User: The target is a DNA-binding transcriptional regulator of the HxlR family.

Target sequence: MSGNNGPPADHEPRGRTTSEDIRARRESLSEDDRAAVEETVAELLDVLGKTHAMAVLSEFAVAEEPLRFSDLQSTLDVPPNTLSTRLSELTEAGLLVRESHDEVPPRVVYEPTEKAEGLFPAFGYLHEWAIEQATDR

Starting nanobody, numbered sequentially along the chain: EVQLVESGGGLVQPGGSLTLSCAASGFRIRYMILAWYRQAPGKKRELVAGVSPIGSTNYMDSVKGRFTISRDNAKNSVYLQMNSLRAEDTAVYYCAASSPFSPTRTYWGQGTLVTVSS

The predicted pose of the binder on its target:
Amino acid sequence: MSGNNGPPADHEPRGRTTSEDIRARRESLSEDDRAAVEETVAELLDVLGKTHAMAVLSEFAVAEEPLRFSDLQSTLDVPPNTLSTRLSELTEAGLLVRESHDEVPPRVVYEPTEKAEGLFPAFGYLHEWAIEQATDR
Amino acid sequence: EVQLVESGGGLVQPGGSLTLSCAASGFRIRYMILAWYRQAPGKKRELVAGVSPIGSTNYMDSVKGRFTISRDNAKNSVYLQMNSLRAEDTAVYYCAASSPFSPTRTYWGQGTLVTVSS
């Protein structure tokens, strides 16, 4: 079943009612609001499309505590310069919050925002789609 | 400490039922792929059932219609309801959790033994 070719669009975790709710909300938007929504998606994809960006952000989806740079280094095979840049980009996009605590030396941690928490379910959909594409030859 | 702990295994007669449980601590399962694997003596570990973060399930052919995987994100737990058990289902059952986009980050439980015997 899940090996079928093509998008898994028919596979919806919330069923038909959820899809119809989203459709109705989209159709009620003004033209300016619809353009803003499309731009928001495009900007998100620009950030998440960078090498390792999804992997870095995904670590926050499973973490119970704020993460330091060193925590991410220990779990990801990502060059330090790239990891630093991705964290900065994710923070500027409003997906992470960087906090510096007064210690000697200062302790810097990152944690996901509510904006990021709202995205984490979409990672499941994307992963399911990707499995179908990569395994359906 | 990151940990998966299985429970609910035991001895059961053919045709019987068992519910396996797996409790996670030290990480959130909500956005992870969850699975049950099993390994019988002298055999390779095999995927029994999986459930994605969005609730999509998959089962090996020989357990379809008899086994049900479920997740309870609020309790940070995953379950395997096993009905109509057969001798061939005898194995050590393992709980596994993996990140969708960090495949090298897979957590494994210690396993729970299920024996189906007359």

Expert: All structures and binding effects here are computed with a model rather than measured.

User: What do G26R and R28E do together? In CDR1, Gly26 grazes target Glu64. Binder Arg28 forms a salt bridge with target Glu117 and hydrogen bonds with the backbone from Phe60 to Ala63.

Expert: This design is predicted to bind far worse than the start, and no reliable pose emerges. Glutamate probably repels target Glu117 and cannot donate arginine's hydrogen bonds, though G26R may share the blame.

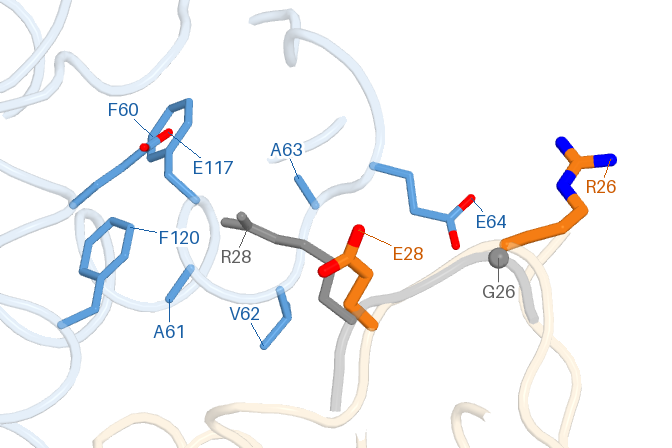
R28E and G26R near target Val62, Glu64 and Glu117, with old side chains gray, new ones orange and target residues blue. These views use one predicted model apiece and draw its polar contacts as dashes; the description keeps to bonds found in a majority of the models.

User: What about I54P with R105L? Ile54 in CDR2 rests against target Gly124, Tyr125 and Glu128, while Arg105 in CDR3 just brushes target Thr75.

Expert: Computed binding goes down sharply, so the start remains the best design so far. The binder cannot be placed confidently. Proline may distort CDR2, but the mutations' effects cannot be separated.

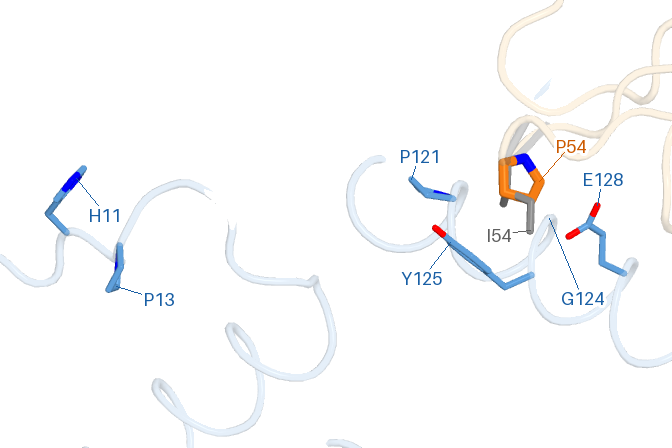
I54P beside target Gly124, Tyr125 and Glu128.

User: And P100L? Pro100 in CDR3 lies against target His127.

Expert: It is predicted to boost binding and is carried forward. Leu100 still touches target His127, adds a backbone hydrogen bond to it and reaches Phe123. A longer side chain and a less constrained backbone probably help the loop fit this helix.

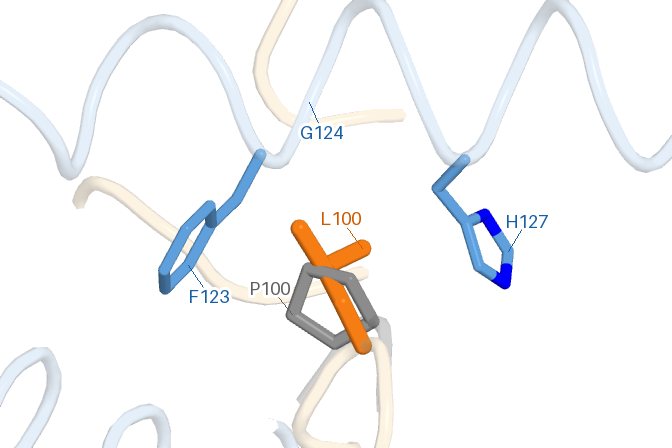
P100L beside target Phe123, Gly124 and His127.

User: Suppose Y31I and I54R are added. Tyr31 in CDR1 touches target Ala61, Phe120 and Pro121, and binder Ile54 covers target Gly124, Tyr125 and Glu128.

Expert: The modelled interaction gets weaker, and both are dropped. In a shifted pose, Ile31 meets target Ala61, Val62 and Gly124, while Arg54 leaves Gly124 and forms a salt bridge with target Glu132. Binder Arg28 loses its bonds to target Phe60 and Ala61, so the new bridge may not repay the disruption.

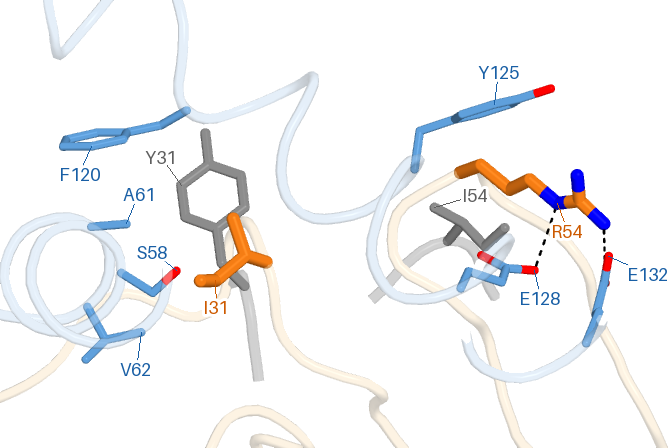
Y31I and I54R with target Ala61, Phe120, Glu128 and Glu132.

User: What does I54D alone do, replacing the isoleucine against target Gly124, Tyr125 and Glu128?

Expert: It is strongly disfavored by the calculation and discarded, with no dependable pose. Aspartate likely sacrifices nonpolar packing while putting a negative charge beside target Glu128.

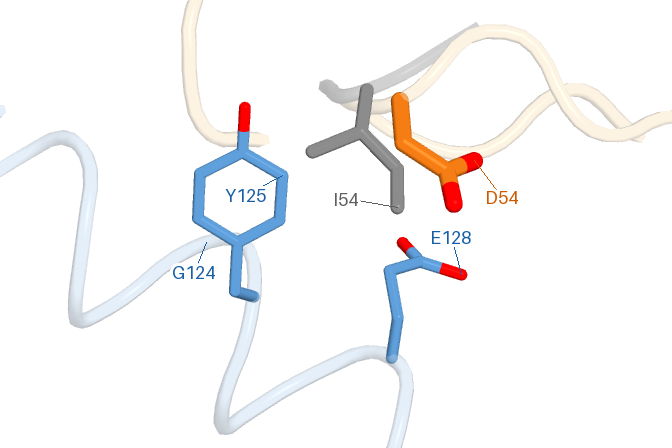
I54D near target Gly124, Tyr125 and Glu128.

User: How about I54F with L100Y? Ile54 sits on that same patch, and Leu100 contacts target Phe123 and His127.

Expert: The pair is predicted to bind far worse and is left out. No convincing pose is found. The rings may be too bulky against this helix, though either mutation could be responsible.

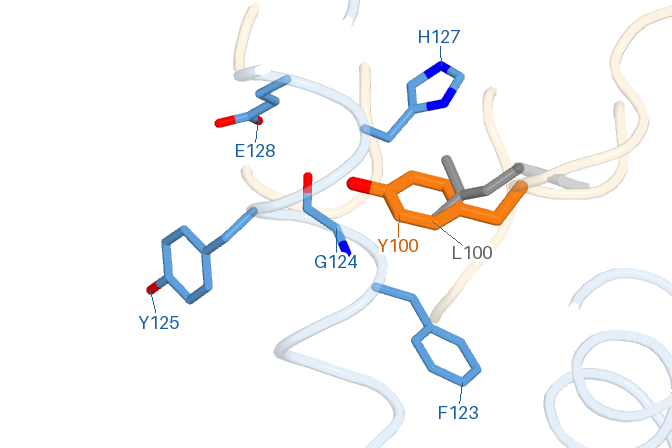
L100Y near target Phe123, Gly124 and His127.

User: What happens with T104Y? Thr104 in CDR3 hydrogen bonds to the backbone of target Thr75.

Expert: Computed binding stays about level, so threonine remains. Tyr104 finds no stable contact, but the pose shifts and binder Pro103 meets target Leu76, perhaps offsetting the lost bond.

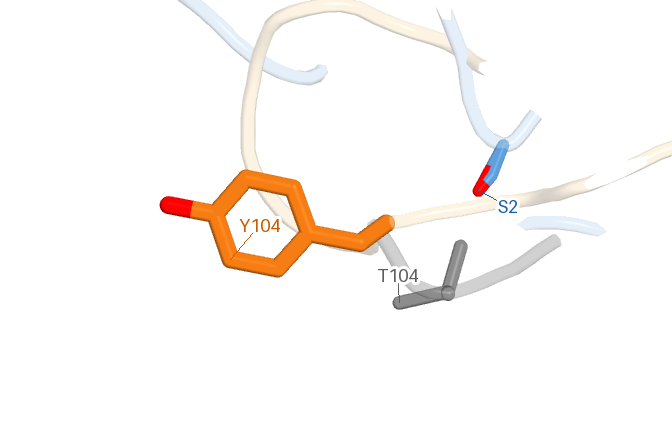
T104Y with target Ser2, the old binder overlaid on the new pose.

User: And M32G with S99A? Met32 in CDR1 leans on target Val62, and Ser99 in CDR3 only skims target Glu59.

Expert: The modelled interaction gets stronger, and both join P100L in the best design so far. Gly32 hardly reaches target Val62, but Ala99 settles against it and Glu59. Binder Phe27 also meets Val62, and the Gly26 backbone bonds to target Glu64. Less bulk at 32 and less polarity at 99 may let the loops sit closer, though neither mutation can be credited alone.

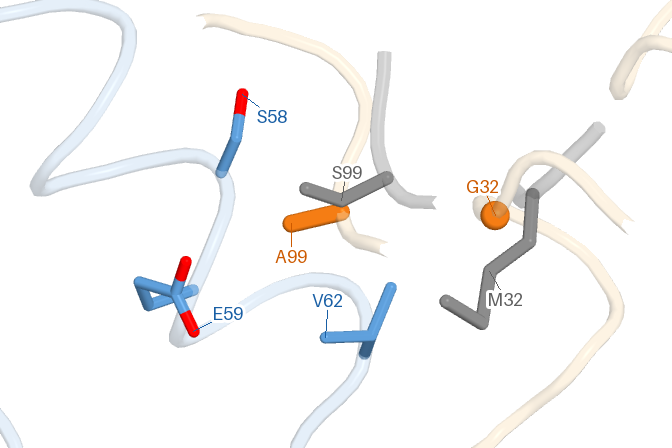
S99A and M32G near target Ser58, Glu59 and Val62.

User: What about R105T? Arg105 now rests on target Thr75, with a hydrogen bond between their backbones.

Expert: Predicted binding is essentially unchanged, and the mutation is not kept. Thr105 also bonds to the backbone of target Thr75, suggesting that arginine's charge matters little here.

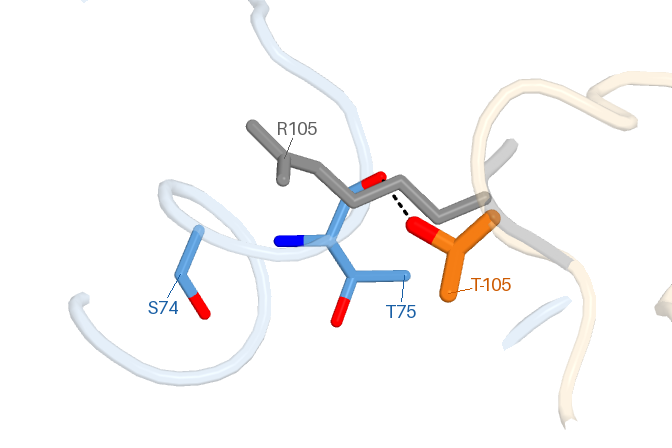
R105T beside target Ser74 and Thr75.

User: How do G26H and Y31L fare? The Gly26 backbone bonds to target Glu64, and Tyr31 lies against target Ala61, Phe120 and Pro121.

Expert: They are predicted to diminish binding and are set aside. His26 preserves the backbone bond, whereas Leu31 loses target Pro121. Leucine may cover this nonpolar patch less fully than a ring does, although a cost from histidine cannot be excluded.

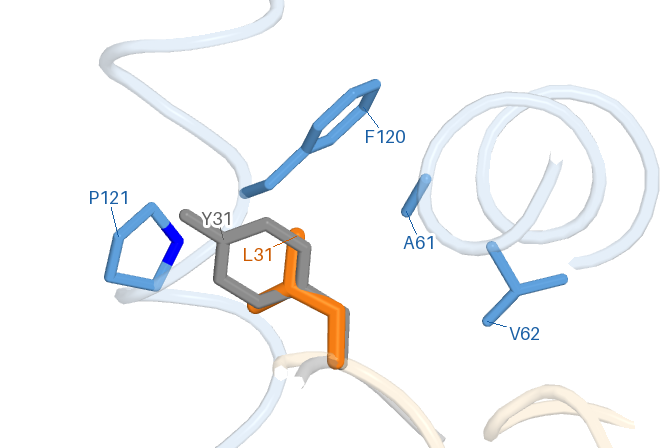
Y31L beside target Ala61, Phe120 and Pro121.

User: What of T104P with R105G? Thr104 now hydrogen bonds to target Glu59, and Arg105 holds target Thr75.

Expert: The calculation shows no clear preference, so neither is adopted. Both positions lose steady contact, but their neighbors appear to compensate: binder Ser102 bonds to target Glu59, and binder Thr106 meets target Thr75.

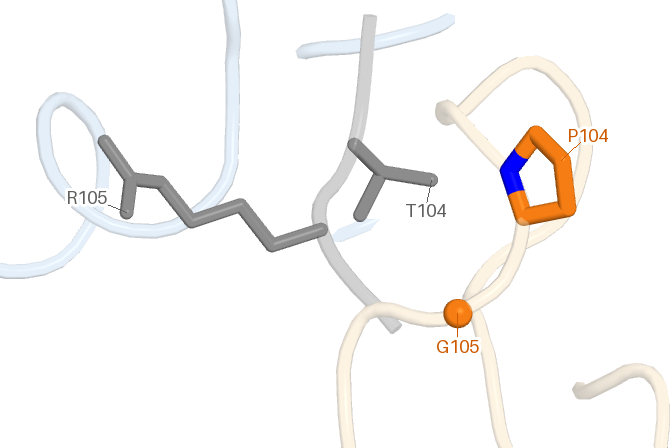
R105G and T104P, with the old binder overlaid on the new pose.

User: And L100E? Leu100 touches target Phe123 and His127, and its backbone bonds to the latter.

Expert: It is predicted to bind about equally well, and leucine stays. Glu100 keeps the contacts with target His127 and trades Phe123 packing for a hydrogen bond to the Gly124 backbone. A polar contact can apparently substitute for a nonpolar one here.

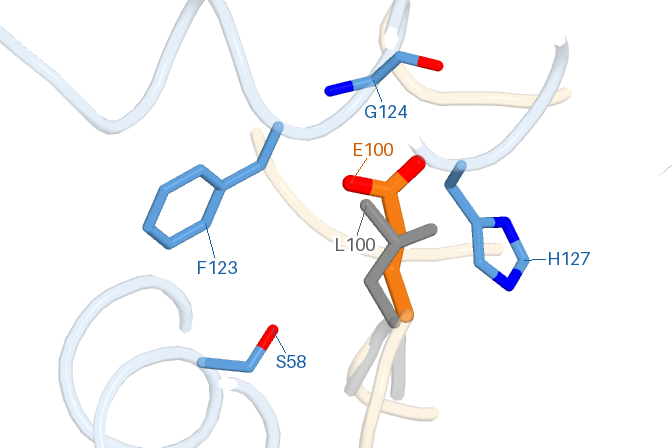
L100E beside target Phe123, Gly124 and His127.

User: What does G26I do, given that Gly26 bonds to target Glu64 through its backbone?

Expert: The modelled interaction holds steady, so glycine is retained. Ile26 keeps that bond and adds another to the backbone of target Glu64. These are main-chain contacts, which may explain why the side chain makes little difference.

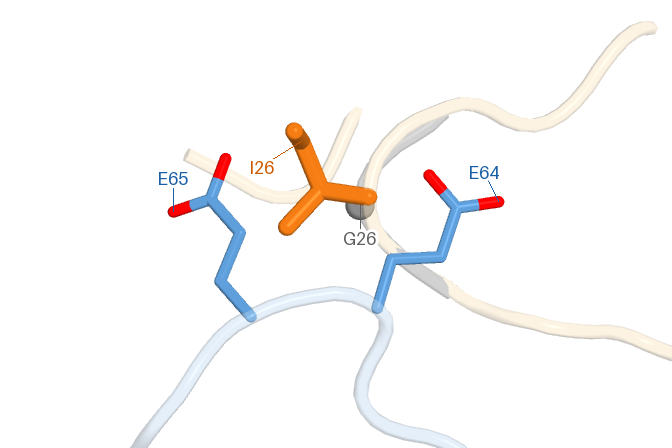
G26I beside target Glu64 and Glu65.

User: How about P103F? Pro103 in CDR3 nestles against target His52, Asp77 and Val78, sharing a backbone hydrogen bond with Asp77.

Expert: Computed binding hardly moves, and proline stays. Phe103 gives up those contacts and only grazes target His127. Binder Ser52 gains a bond to target Glu128, but the contacts do not really explain why the losses cost so little.

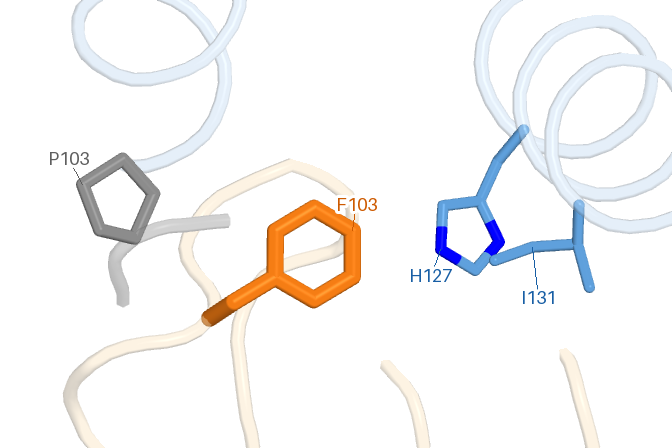
P103F with target His127 and Ile131, the old binder overlaid on the new pose.

User: What if L100P restores the original residue, replacing the leucine on target Phe123 and His127?

Expert: Computed binding goes down, so Leu100 is kept. Pro100 holds target His127 but misses Phe123, and binder Pro103 loses its packing against target His52 and Asp77. Since glutamate is tolerated without touching Phe123, proline's short reach or rigid backbone is a likelier cause than that contact alone.

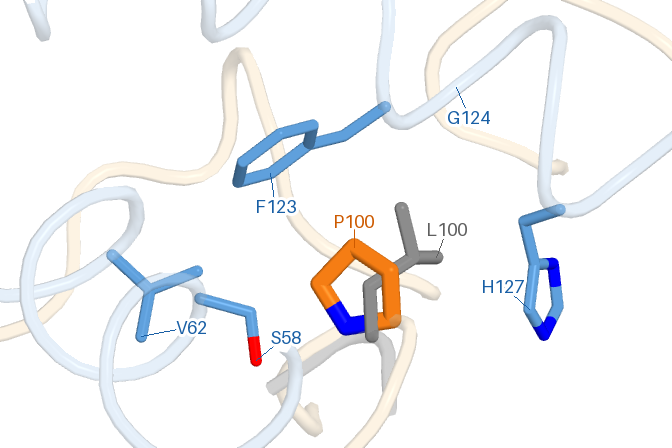
L100P near target Phe123, Gly124 and His127.

User: And F27N? Phe27 in CDR1 presses against target Val62.

Expert: The modelled interaction gets much weaker, and the mutation is rejected. Asn27 leaves target Val62 and makes a backbone bond to Glu64, while binder Arg28 loses its bonds to target Phe60 and Ala61. The ring probably both covers the valine and helps position the neighboring arginine.

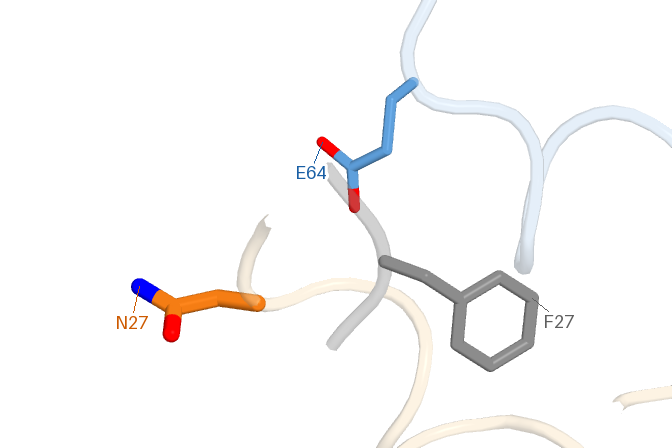
F27N with target Glu64, the old binder overlaid on the new pose.

User: What happens with I54V, where isoleucine contacts target Gly124, Tyr125 and Glu128?

Expert: Predicted binding is much the same, so isoleucine remains. Valine touches the same target residues, suggesting that a compact, branched, nonpolar side chain is enough.

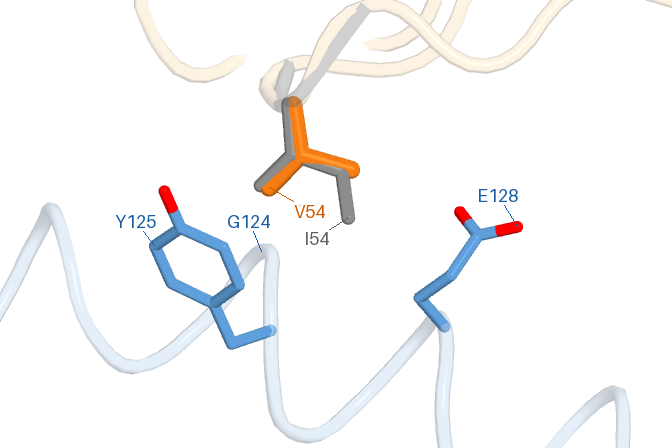
I54V beside target Gly124, Tyr125 and Glu128.

User: What about R28K with F101L? Arg28 bonds to the target backbone from Phe60 to Ala63 and pairs with Glu117. Phe101 in CDR3 contacts target Met54, Ala55, Phe123 and His127.

Expert: This design is disfavored by the calculation and is not retained. Lys28 keeps the backbone bond with target Val62 but loses the other hydrogen bonds and the salt bridge. Leu101 loses target Ala55 and Phe123. Lysine lacks arginine's broad array of hydrogen bond donors, and leucine fills less space than phenylalanine, so either could account for the decline.

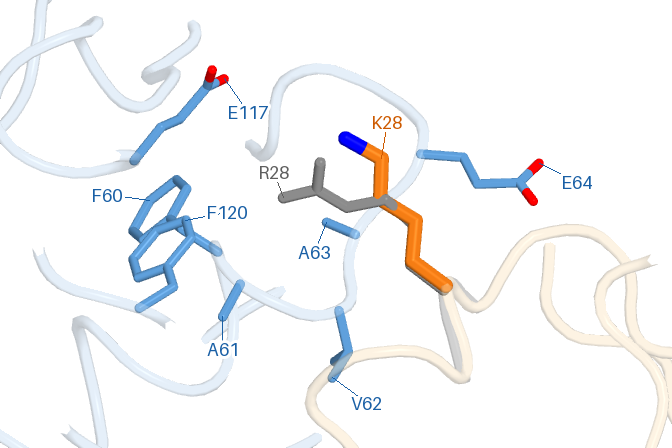
R28K near target Phe60, Ala61, Val62, Ala63 and Glu117.

User: Which design is best overall?

Expert: The one carrying M32G, S99A and P100L is predicted to bind far better than the start, with a confidently modelled interface.

Its sequence is: EVQLVESGGGLVQPGGSLTLSCAASGFRIRYGILAWYRQAPGKKRELVAGVSPIGSTNYMDSVKGRFTISRDNAKNSVYLQMNSLRAEDTAVYYCAASALFSPTRTYWGQGTLVTVSS

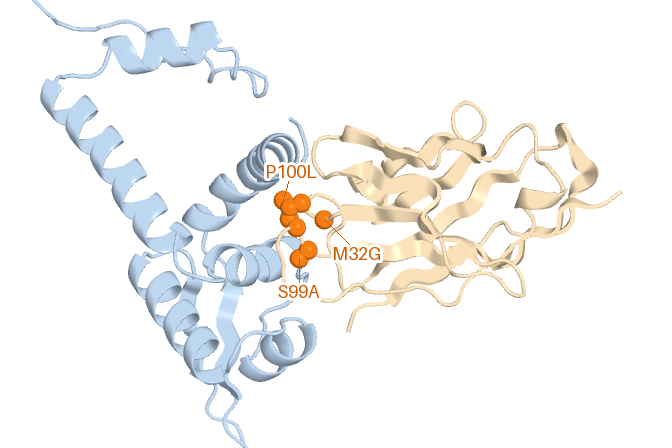
The final complex, with the target pale blue, the binder pale orange and side chains that differ from the start as orange spheres.

User: What does this target want from a binder?

Expert: In CDR1, the predictions favor Phe27 against target Val62, Arg28 bonding to the nearby target backbone and Glu117, and Tyr31 over target Ala61, Phe120 and Pro121. They also favor small residues at binder positions 32 and 99, taken together.

Along the target helix from Phe123 to Glu128, they favor isoleucine or valine at binder position 54, leucine or glutamate over proline at 100, and an aromatic ring at 101. The case for Arg28, Tyr31 and Phe101 rests on contacts and paired mutations, so it is less certain. Binder positions 26 and 103 to 105 tolerate some changes without predicted gain.

The clearest things to avoid in the predictions are aspartate at 54 and asparagine at 27. Glutamate at 28, proline, arginine or phenylalanine at 54, and tyrosine at 100 are also suspect, though each appears only alongside another mutation.